User: The target is the gliding motility-associated protein GldM N-terminal domain-containing protein from a Flavobacteriales bacterium.

Target sequence: MKLKLSVLLVAVSIVFACKNNREENTIKIDQLIYLHQQIENKFMDIDSVNLFLVYTKMTNDLKEIHYFTDSMDVETVNKITQAYQHLATFTEATQQFPIISTELIHSKKQLNNFKQDVSVGLIETAKFHDIYNEEQQILLNLNDILDSTFSNIHSKMIETENNYPIVDSIVEHFKQIKITNSVNQ

Starting minibinder: MSEERAEEISKFFEDPGALWVGQHGVIRTLKNIKKNNPDVLDEEKYEELYEKIIELDLEDIKELFFKVLDLVENGESDEVIVKTVEDYLKEKE

Predicted starting complex, target first:
Amino acid sequence: MKLKLSVLLVAVSIVFACKNNREENTIKIDQLIYLHQQIENKFMDIDSVNLFLVYTKMTNDLKEIHYFTDSMDVETVNKITQAYQHLATFTEATQQFPIISTELIHSKKQLNNFKQDVSVGLIETAKFHDIYNEEQQILLNLNDILDSTFSNIHSKMIETENNYPIVDSIVEHFKQIKITNSVNQ
Amino acid sequence: MSEERAEEISKFFEDPGALWVGQHGVIRTLKNIKKNNPDVLDEEKYEELYEKIIELDLEDIKELFFKVLDLVENGESDEVIVKTVEDYLKEKE
Repeated sequence: MKLKLSVLLVAVSIVFACKNNREENTIKIDQLIYLHQQIENKFMDIDSVNLFLVYTKMTNDLKEIHYFTDSMDVETVNKITQAYQHLATFTEATQQFPIISTELIHSKKQLNNFKQDVSVGLIETAKFHDIYNEEQQILLNLNDILDSTFSNIHSKMIETENNYPIVDSIVEHFKQIKITNSVNQ
Repeated sequence: MSEERAEEISKFFEDPGALWVGQHGVIRTLKNIKKNNPDVLDEEKYEELYEKIIELDLEDIKELFFKVLDLVENGESDEVIVKTVEDYLKEKE
């Protein structure tokens, strides 16, 4: 009787301790899910359609200008370069956008799976800490890339759009010269 | 939607990055509806649509994005936009 009772008390204590560890670990994972949500919210605030339209407009204009480069003086080239000074920023932003999108989607799934595995007791304590640290590092890296890549991106887009008339006027001027020369030949 | 704008956007979807921008544009629209009009789109329904949208291929997201963009530009209600997304995703199941 007393020996069976002692085994029962030990078994109950082990189950109670396991439940407390799961609850504490689930709360820590919720902190990572919250961090992911904050990063995702910043990413969703980007006007991605306009970003890619601005980039496409700039690259199309520069492609047309390439056909006229032999006819342009240095001062005209410098006006275009200054008007489109953010091209390198937009090039990096458009290259990073699909990478960040994919990693945010994958991280969301990984965190949800991690939380589920912890809640049903599938994760040992040492393995929990390894997975937790790895997922946290992924999120911190994503946040750093997001902040550096898209710094002031909306104001840079507005500045670039305000310069469209300068570049459009130059492109149209040289198109008319080219058309006139073709007719005279 | 004007023919000039439709052509510009159609050329955009020829680029390799268009899948991700289409997904982002649709999801961003839904997130804004959830924020501004939670009676139309609550968190649970938003997450359900999110999970389906990220599984669409390029041709499907292009089609959905054009539908959503046209509704937004015409000033359609949030109810119409959400219904359109729901109906589109149902059709693709």

Advisor: All structures and outcomes here come from computer predictions, with no experimental testing.

User: What does the binder mutation Glu47→Ala do? The glutamate forms a salt bridge with target Lys108.

Advisor: It brings a large predicted loss. Alanine makes no lasting contact, and binder Tyr50 also leaves Lys108, so the charge pair probably anchors this edge.

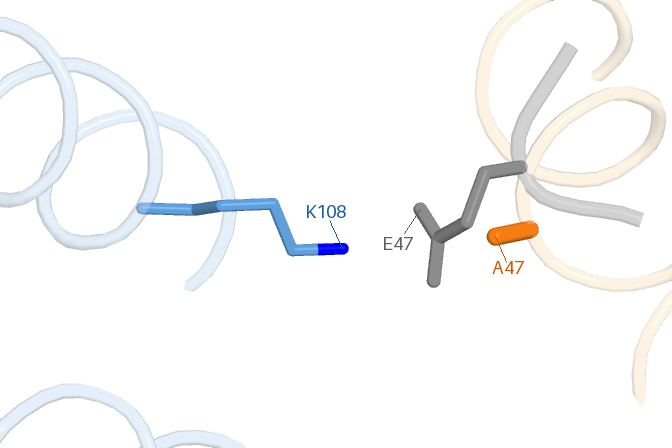
Glu47→Ala beside target Lys108, with the old side chain gray, the new one orange and target residues blue. Throughout, dashed lines are the polar contacts of just the one model drawn; the discussion ignores those that don't recur across predictions.

User: And Gln23→Glu, where the glutamine grazes target Ser101 and Ile105?

Advisor: Predicted affinity decreases. Only the light touch on Ile105 remains, and a charge may be poorly accommodated beside that nonpolar side chain.

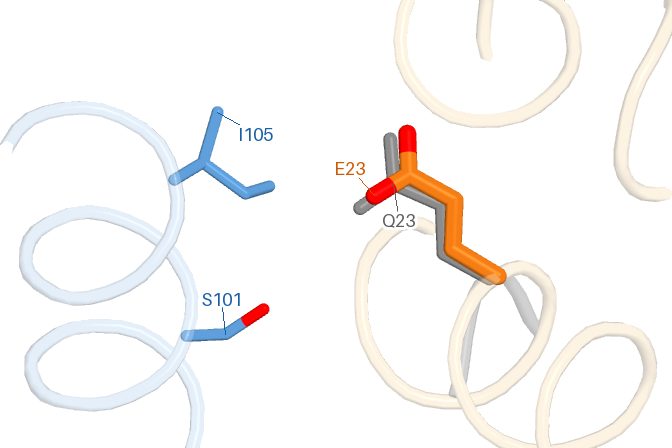
Gln23→Glu with target Ser101 and Ile105.

User: Glu8, in the binder's first helix, brushes target Leu53. What about Glu8→Tyr?

Advisor: This variant is predicted to bind far worse. Tyrosine skims target Leu53, Lys57 and Asn60, while distant binder Tyr50 trades target Lys108 for packing against Glu40. These contacts don't explain so large a drop.

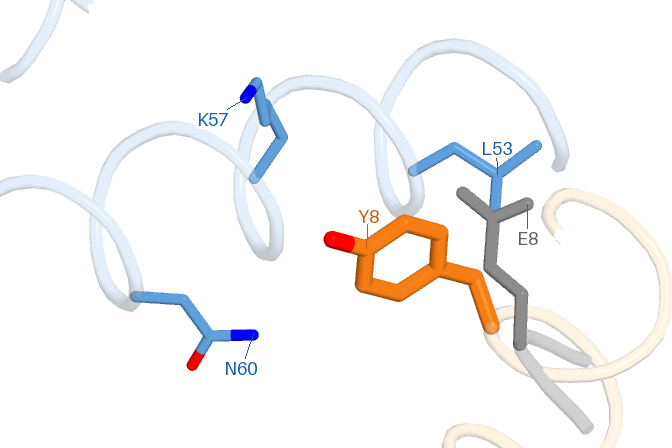
Glu8→Tyr with target Leu53, Lys57 and Asn60.

User: Phe65, in the fourth helix, rests against target Val49. How does Phe65→Met fare?

Advisor: It is computed to be unfavorable. Methionine still reaches Val49, but a rigid ring may fill the space better.

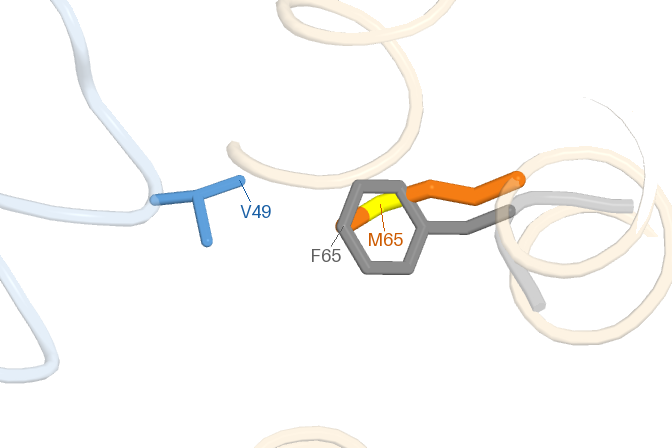
Phe65→Met with target Val49.

User: Tyr50, in the third helix, hydrogen-bonds to target Glu40 and lies against Lys108. What happens with Tyr50→Leu?

Advisor: Predicted affinity falls sharply, and the binder can no longer be placed reliably. Leucine lacks both the ring and the hydroxyl, and either could matter.

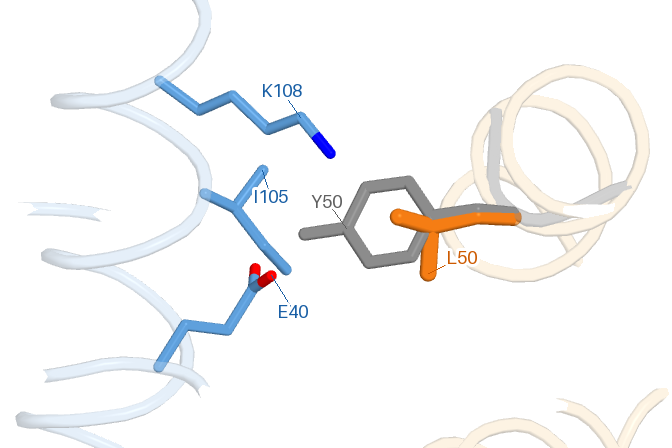
Tyr50→Leu overlaid on the parent's pose, with target Glu40, Ile105 and Lys108.

User: And Tyr50→Glu, at that same spot?

Advisor: This is also a large predicted loss, with the binding geometry uncertain. Glutamate could in principle pair with target Lys108, but it gives up the ring and may repel target Glu40.

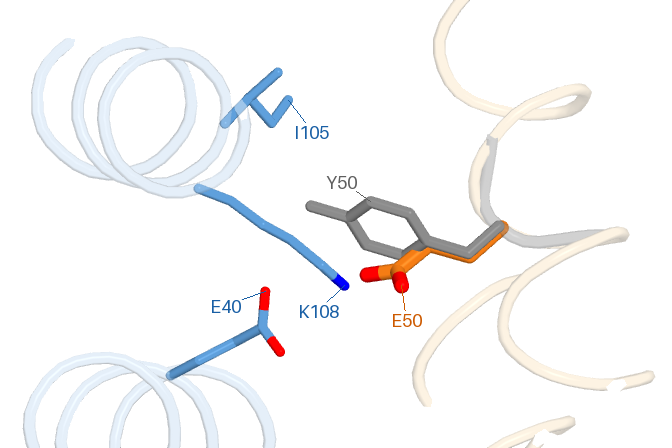
Tyr50→Glu overlaid on the parent's pose, with target Glu40, Ile105 and Lys108.

User: Val21, in the second helix, nestles among target Ser48, Val49, Phe52 and Phe97. What does Val21→His do?

Advisor: It is predicted to diminish binding greatly. Histidine keeps only Phe97, and binder His24 loses its hydrogen bonds to target Phe43 and Ser48, bonding to the Ile46 backbone instead. The bigger, polar ring probably fits this greasy hollow badly.

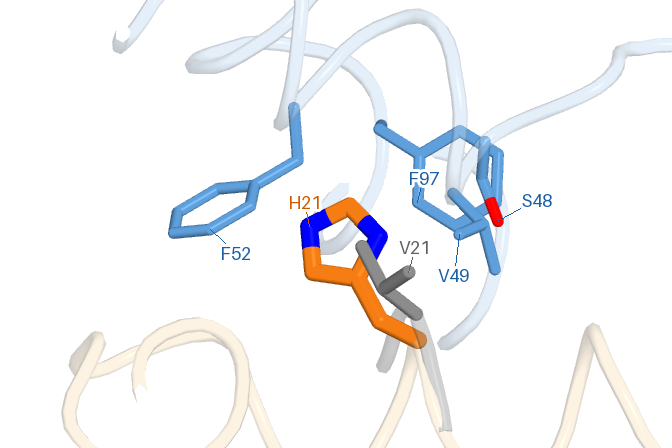
Val21→His with target Ser48, Val49, Phe52 and Phe97.

User: Arg28 hydrogen-bonds to the backbone of target Met44 and leans on Met44 and Asp47. What about Arg28→Ile?

Advisor: The variant is predicted to bind much worse, and no dependable arrangement emerges. Isoleucine's side chain cannot hydrogen-bond, which may matter beside exposed backbone.

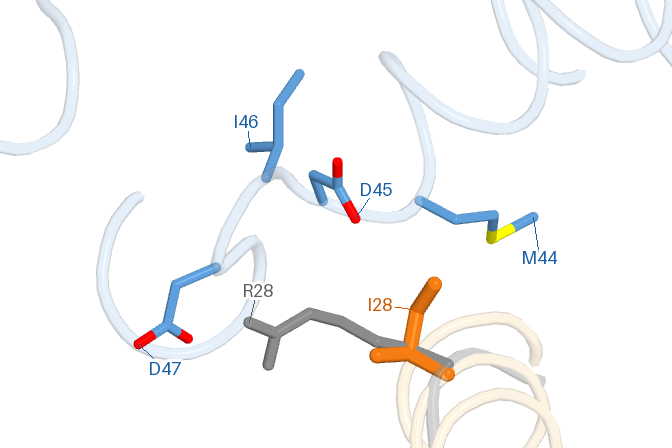
Arg28→Ile overlaid on the parent's pose, with target Met44, Asp45, Ile46 and Asp47.

User: How does Arg28→Phe compare?

Advisor: It too is computed to be strongly unfavorable, leaving the binder's placement unresolved. A bulky nonpolar group seems ill-suited to this acidic stretch of the target.

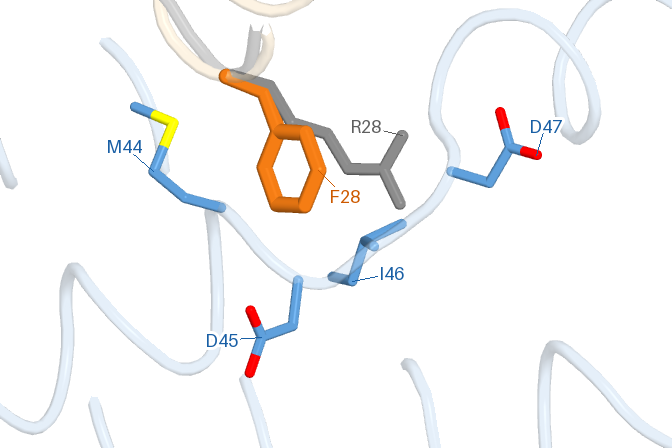
Arg28→Phe overlaid on the parent's pose, with target Met44, Asp45, Ile46 and Asp47.

User: Ile27 sits against target Met44. What comes of Ile27→Met?

Advisor: Predicted affinity is essentially unchanged, so isoleucine stays. Methionine keeps the Met44 contact, suggesting that either nonpolar side chain serves.

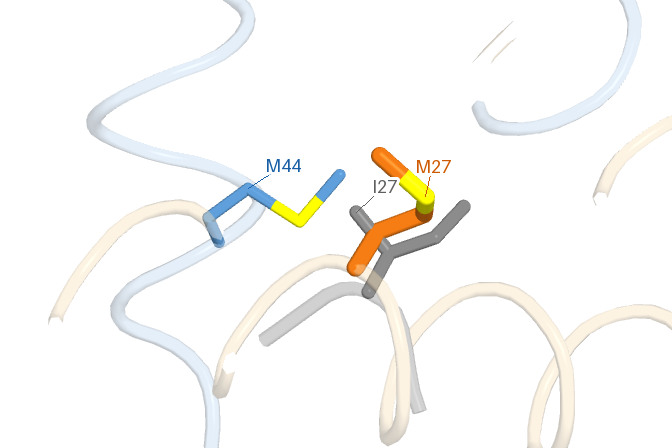
Ile27→Met with target Met44.

User: Phe12, in the first helix, presses against target Phe52. What about Phe12→Met?

Advisor: That is a predicted gain, and the variant becomes the parent sequence. Methionine only brushes target Val49 and Phe52, but binder Ile9 now meets Val49. Binder Val21 loses target Phe97, and Arg28 loses target Asp47. A flexible side chain may help the helix settle, though the contacts give no clear explanation.

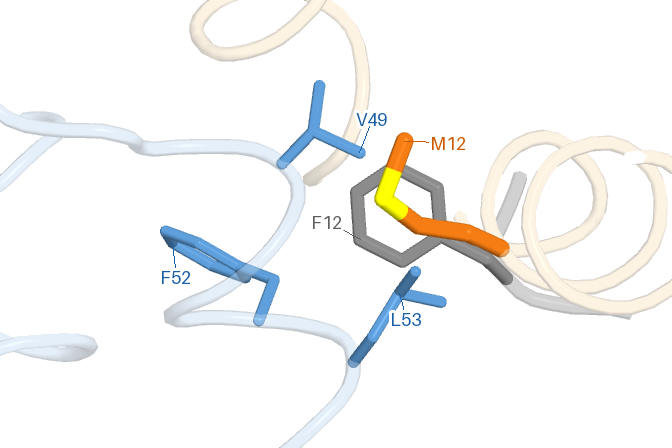
Phe12→Met with target Val49, Phe52 and Leu53.

User: In this parent, Trp20 covers target Phe97 and Pro98 and hydrogen-bonds to Thr102. What does Trp20→His do?

Advisor: It is predicted to boost binding and is carried forward. Histidine keeps Phe97 and Pro98 and now touches and hydrogen-bonds to target Ser101. Binder Met12 firms up against target Phe52, and Val21 regains target Phe97. The smaller ring probably lets the helices seat more snugly.

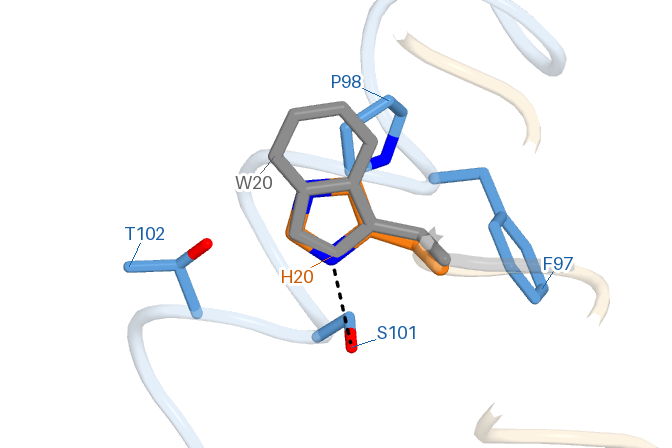
Trp20→His with target Phe97, Pro98, Ser101 and Thr102.

User: And Arg5→Lys, where the arginine skims target Val49 and Leu53?

Advisor: The prediction is neutral, and the parent sequence stands. Lysine has no persistent target contact, so those light touches likely contribute little.

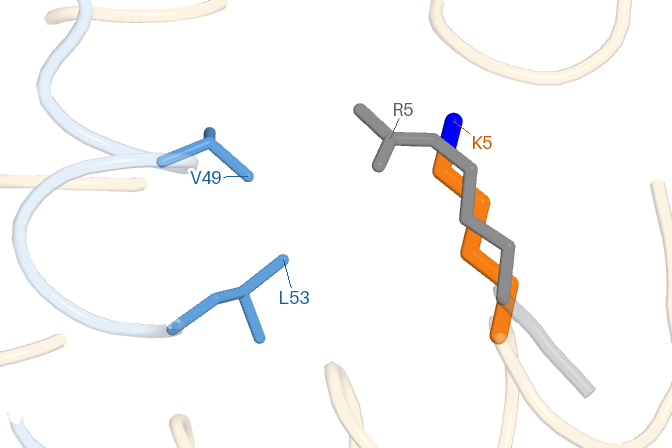
Arg5→Lys with target Val49 and Leu53.

User: Arg28 still touches target Met44 and bonds to its backbone. What happens with Arg28→Thr?

Advisor: Predicted binding stays about level, and arginine is retained. Threonine only grazes Met44, so the arginine's hydrogen bond appears dispensable here. A small polar residue may be tolerated where larger nonpolar ones are not, although isoleucine and phenylalanine were placed in an earlier parent.

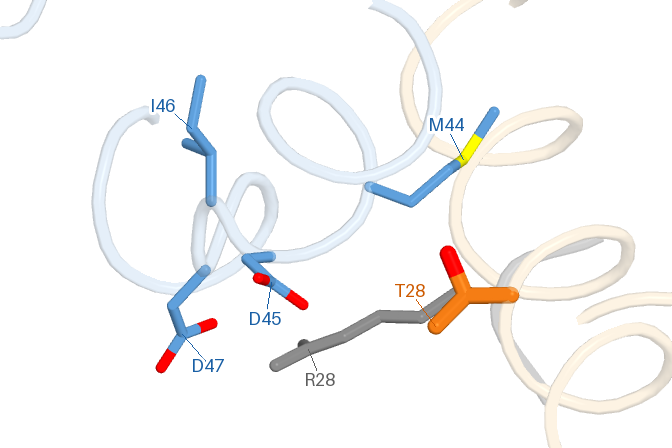
Arg28→Thr with target Met44, Asp45, Ile46 and Asp47.

User: His24 contacts target Phe43, Met44, Ser48 and Phe97, hydrogen-bonding to Ser48 and the Phe43 backbone. How does His24→Gln fare?

Advisor: Predicted affinity increases, making this the new parent sequence. Glutamine keeps those hydrogen bonds, adds one to the backbone of target Ile46, and still lies against Phe43, Met44 and Phe97. Its flexible amide, both donor and acceptor, probably matches the backbone here better. Binder Glu8 and Met12 also settle onto target Leu53 and Val49, respectively.

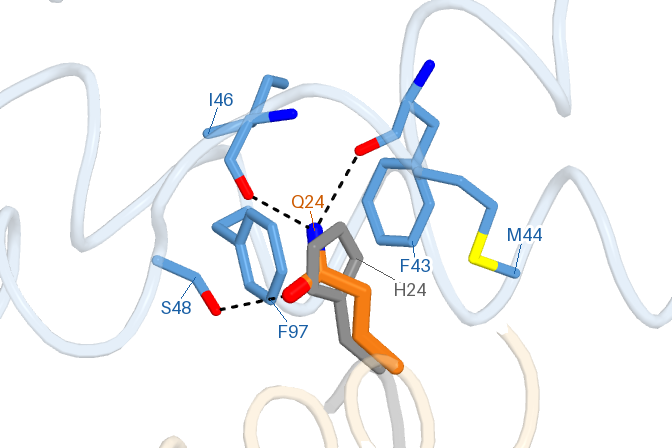
His24→Gln with target Phe43, Met44, Ile46, Ser48 and Phe97.

User: Tyr50 now just rests against target Lys108. What about Tyr50→Trp?

Advisor: This variant is predicted to bind worse. Tryptophan spans target Ile105, Lys108 and Lys109, and binder Glu55 pairs with Lys109. However, binder Gln24 loses its Phe43 backbone bond and Met44 contact while gaining a bond to target Ser101. The larger ring may pull the binder out of register, so tyrosine's size seems the best match.

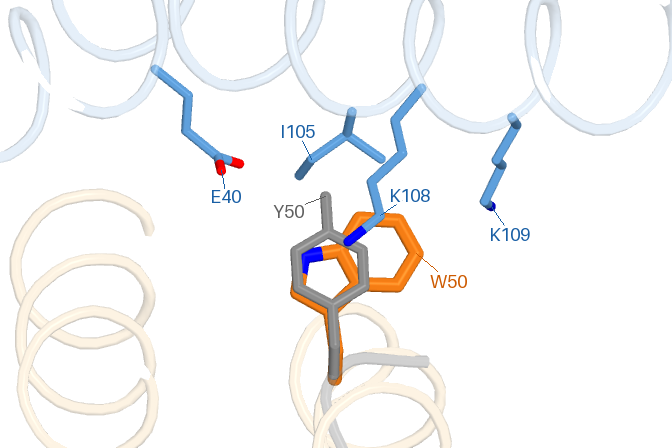
Tyr50→Trp with target Glu40, Ile105, Lys108 and Lys109.

User: Leu69, in the fourth helix, has no regular contact with the target. What does Leu69→Met do?

Advisor: It makes no appreciable difference to predicted binding and is not kept. Methionine also stays clear of the target, which likely explains the result.

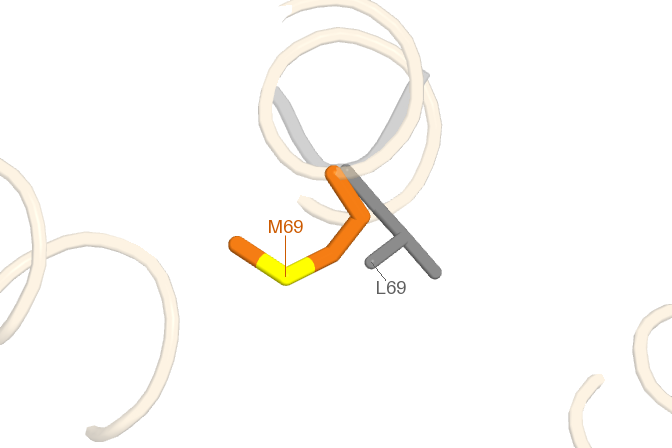
Leu69→Met, with no target residue near enough to draw.

User: Which design comes out best, and what does this target want?

Advisor: The best combines Phe12→Met, Trp20→His and His24→Gln. It is predicted to bind far better than the starting design, with a confidently modelled interface.

Final sequence: MSEERAEEISKMFEDPGALHVGQQGVIRTLKNIKKNNPDVLDEEKYEELYEKIIELDLEDIKELFFKVLDLVENGESDEVIVKTVEDYLKEKE

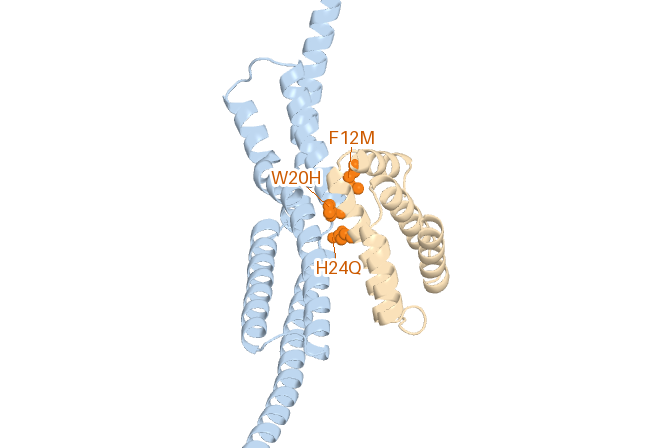
The final complex, with the target pale blue, the binder pale orange and side chains that differ from the start as orange spheres.

The predictions favor an interface centered on the binder's second helix. Position 21 suits a compact nonpolar residue against target Val49, Phe52 and Phe97. Position 24 suits glutamine, bonding to target Ser48 and nearby backbone, and position 20 a modest polar ring reaching target Ser101. Isoleucine or methionine at 27 covers target Met44, and position 28 accepts arginine or threonine.

On one flank, binder Met12 and Phe65 cover the patch around target Val49. On the other, binder Glu47 supplies a negative charge and Tyr50 a medium-sized aromatic ring for target Lys108.

The predictions argue against removing that salt bridge, replacing Tyr50 or Phe65, or introducing histidine at 21, glutamate at 23, tyrosine at 8 or bulky nonpolar residues at 28. Overall, they favor a snug fit and well-placed hydrogen bonds over larger side chains.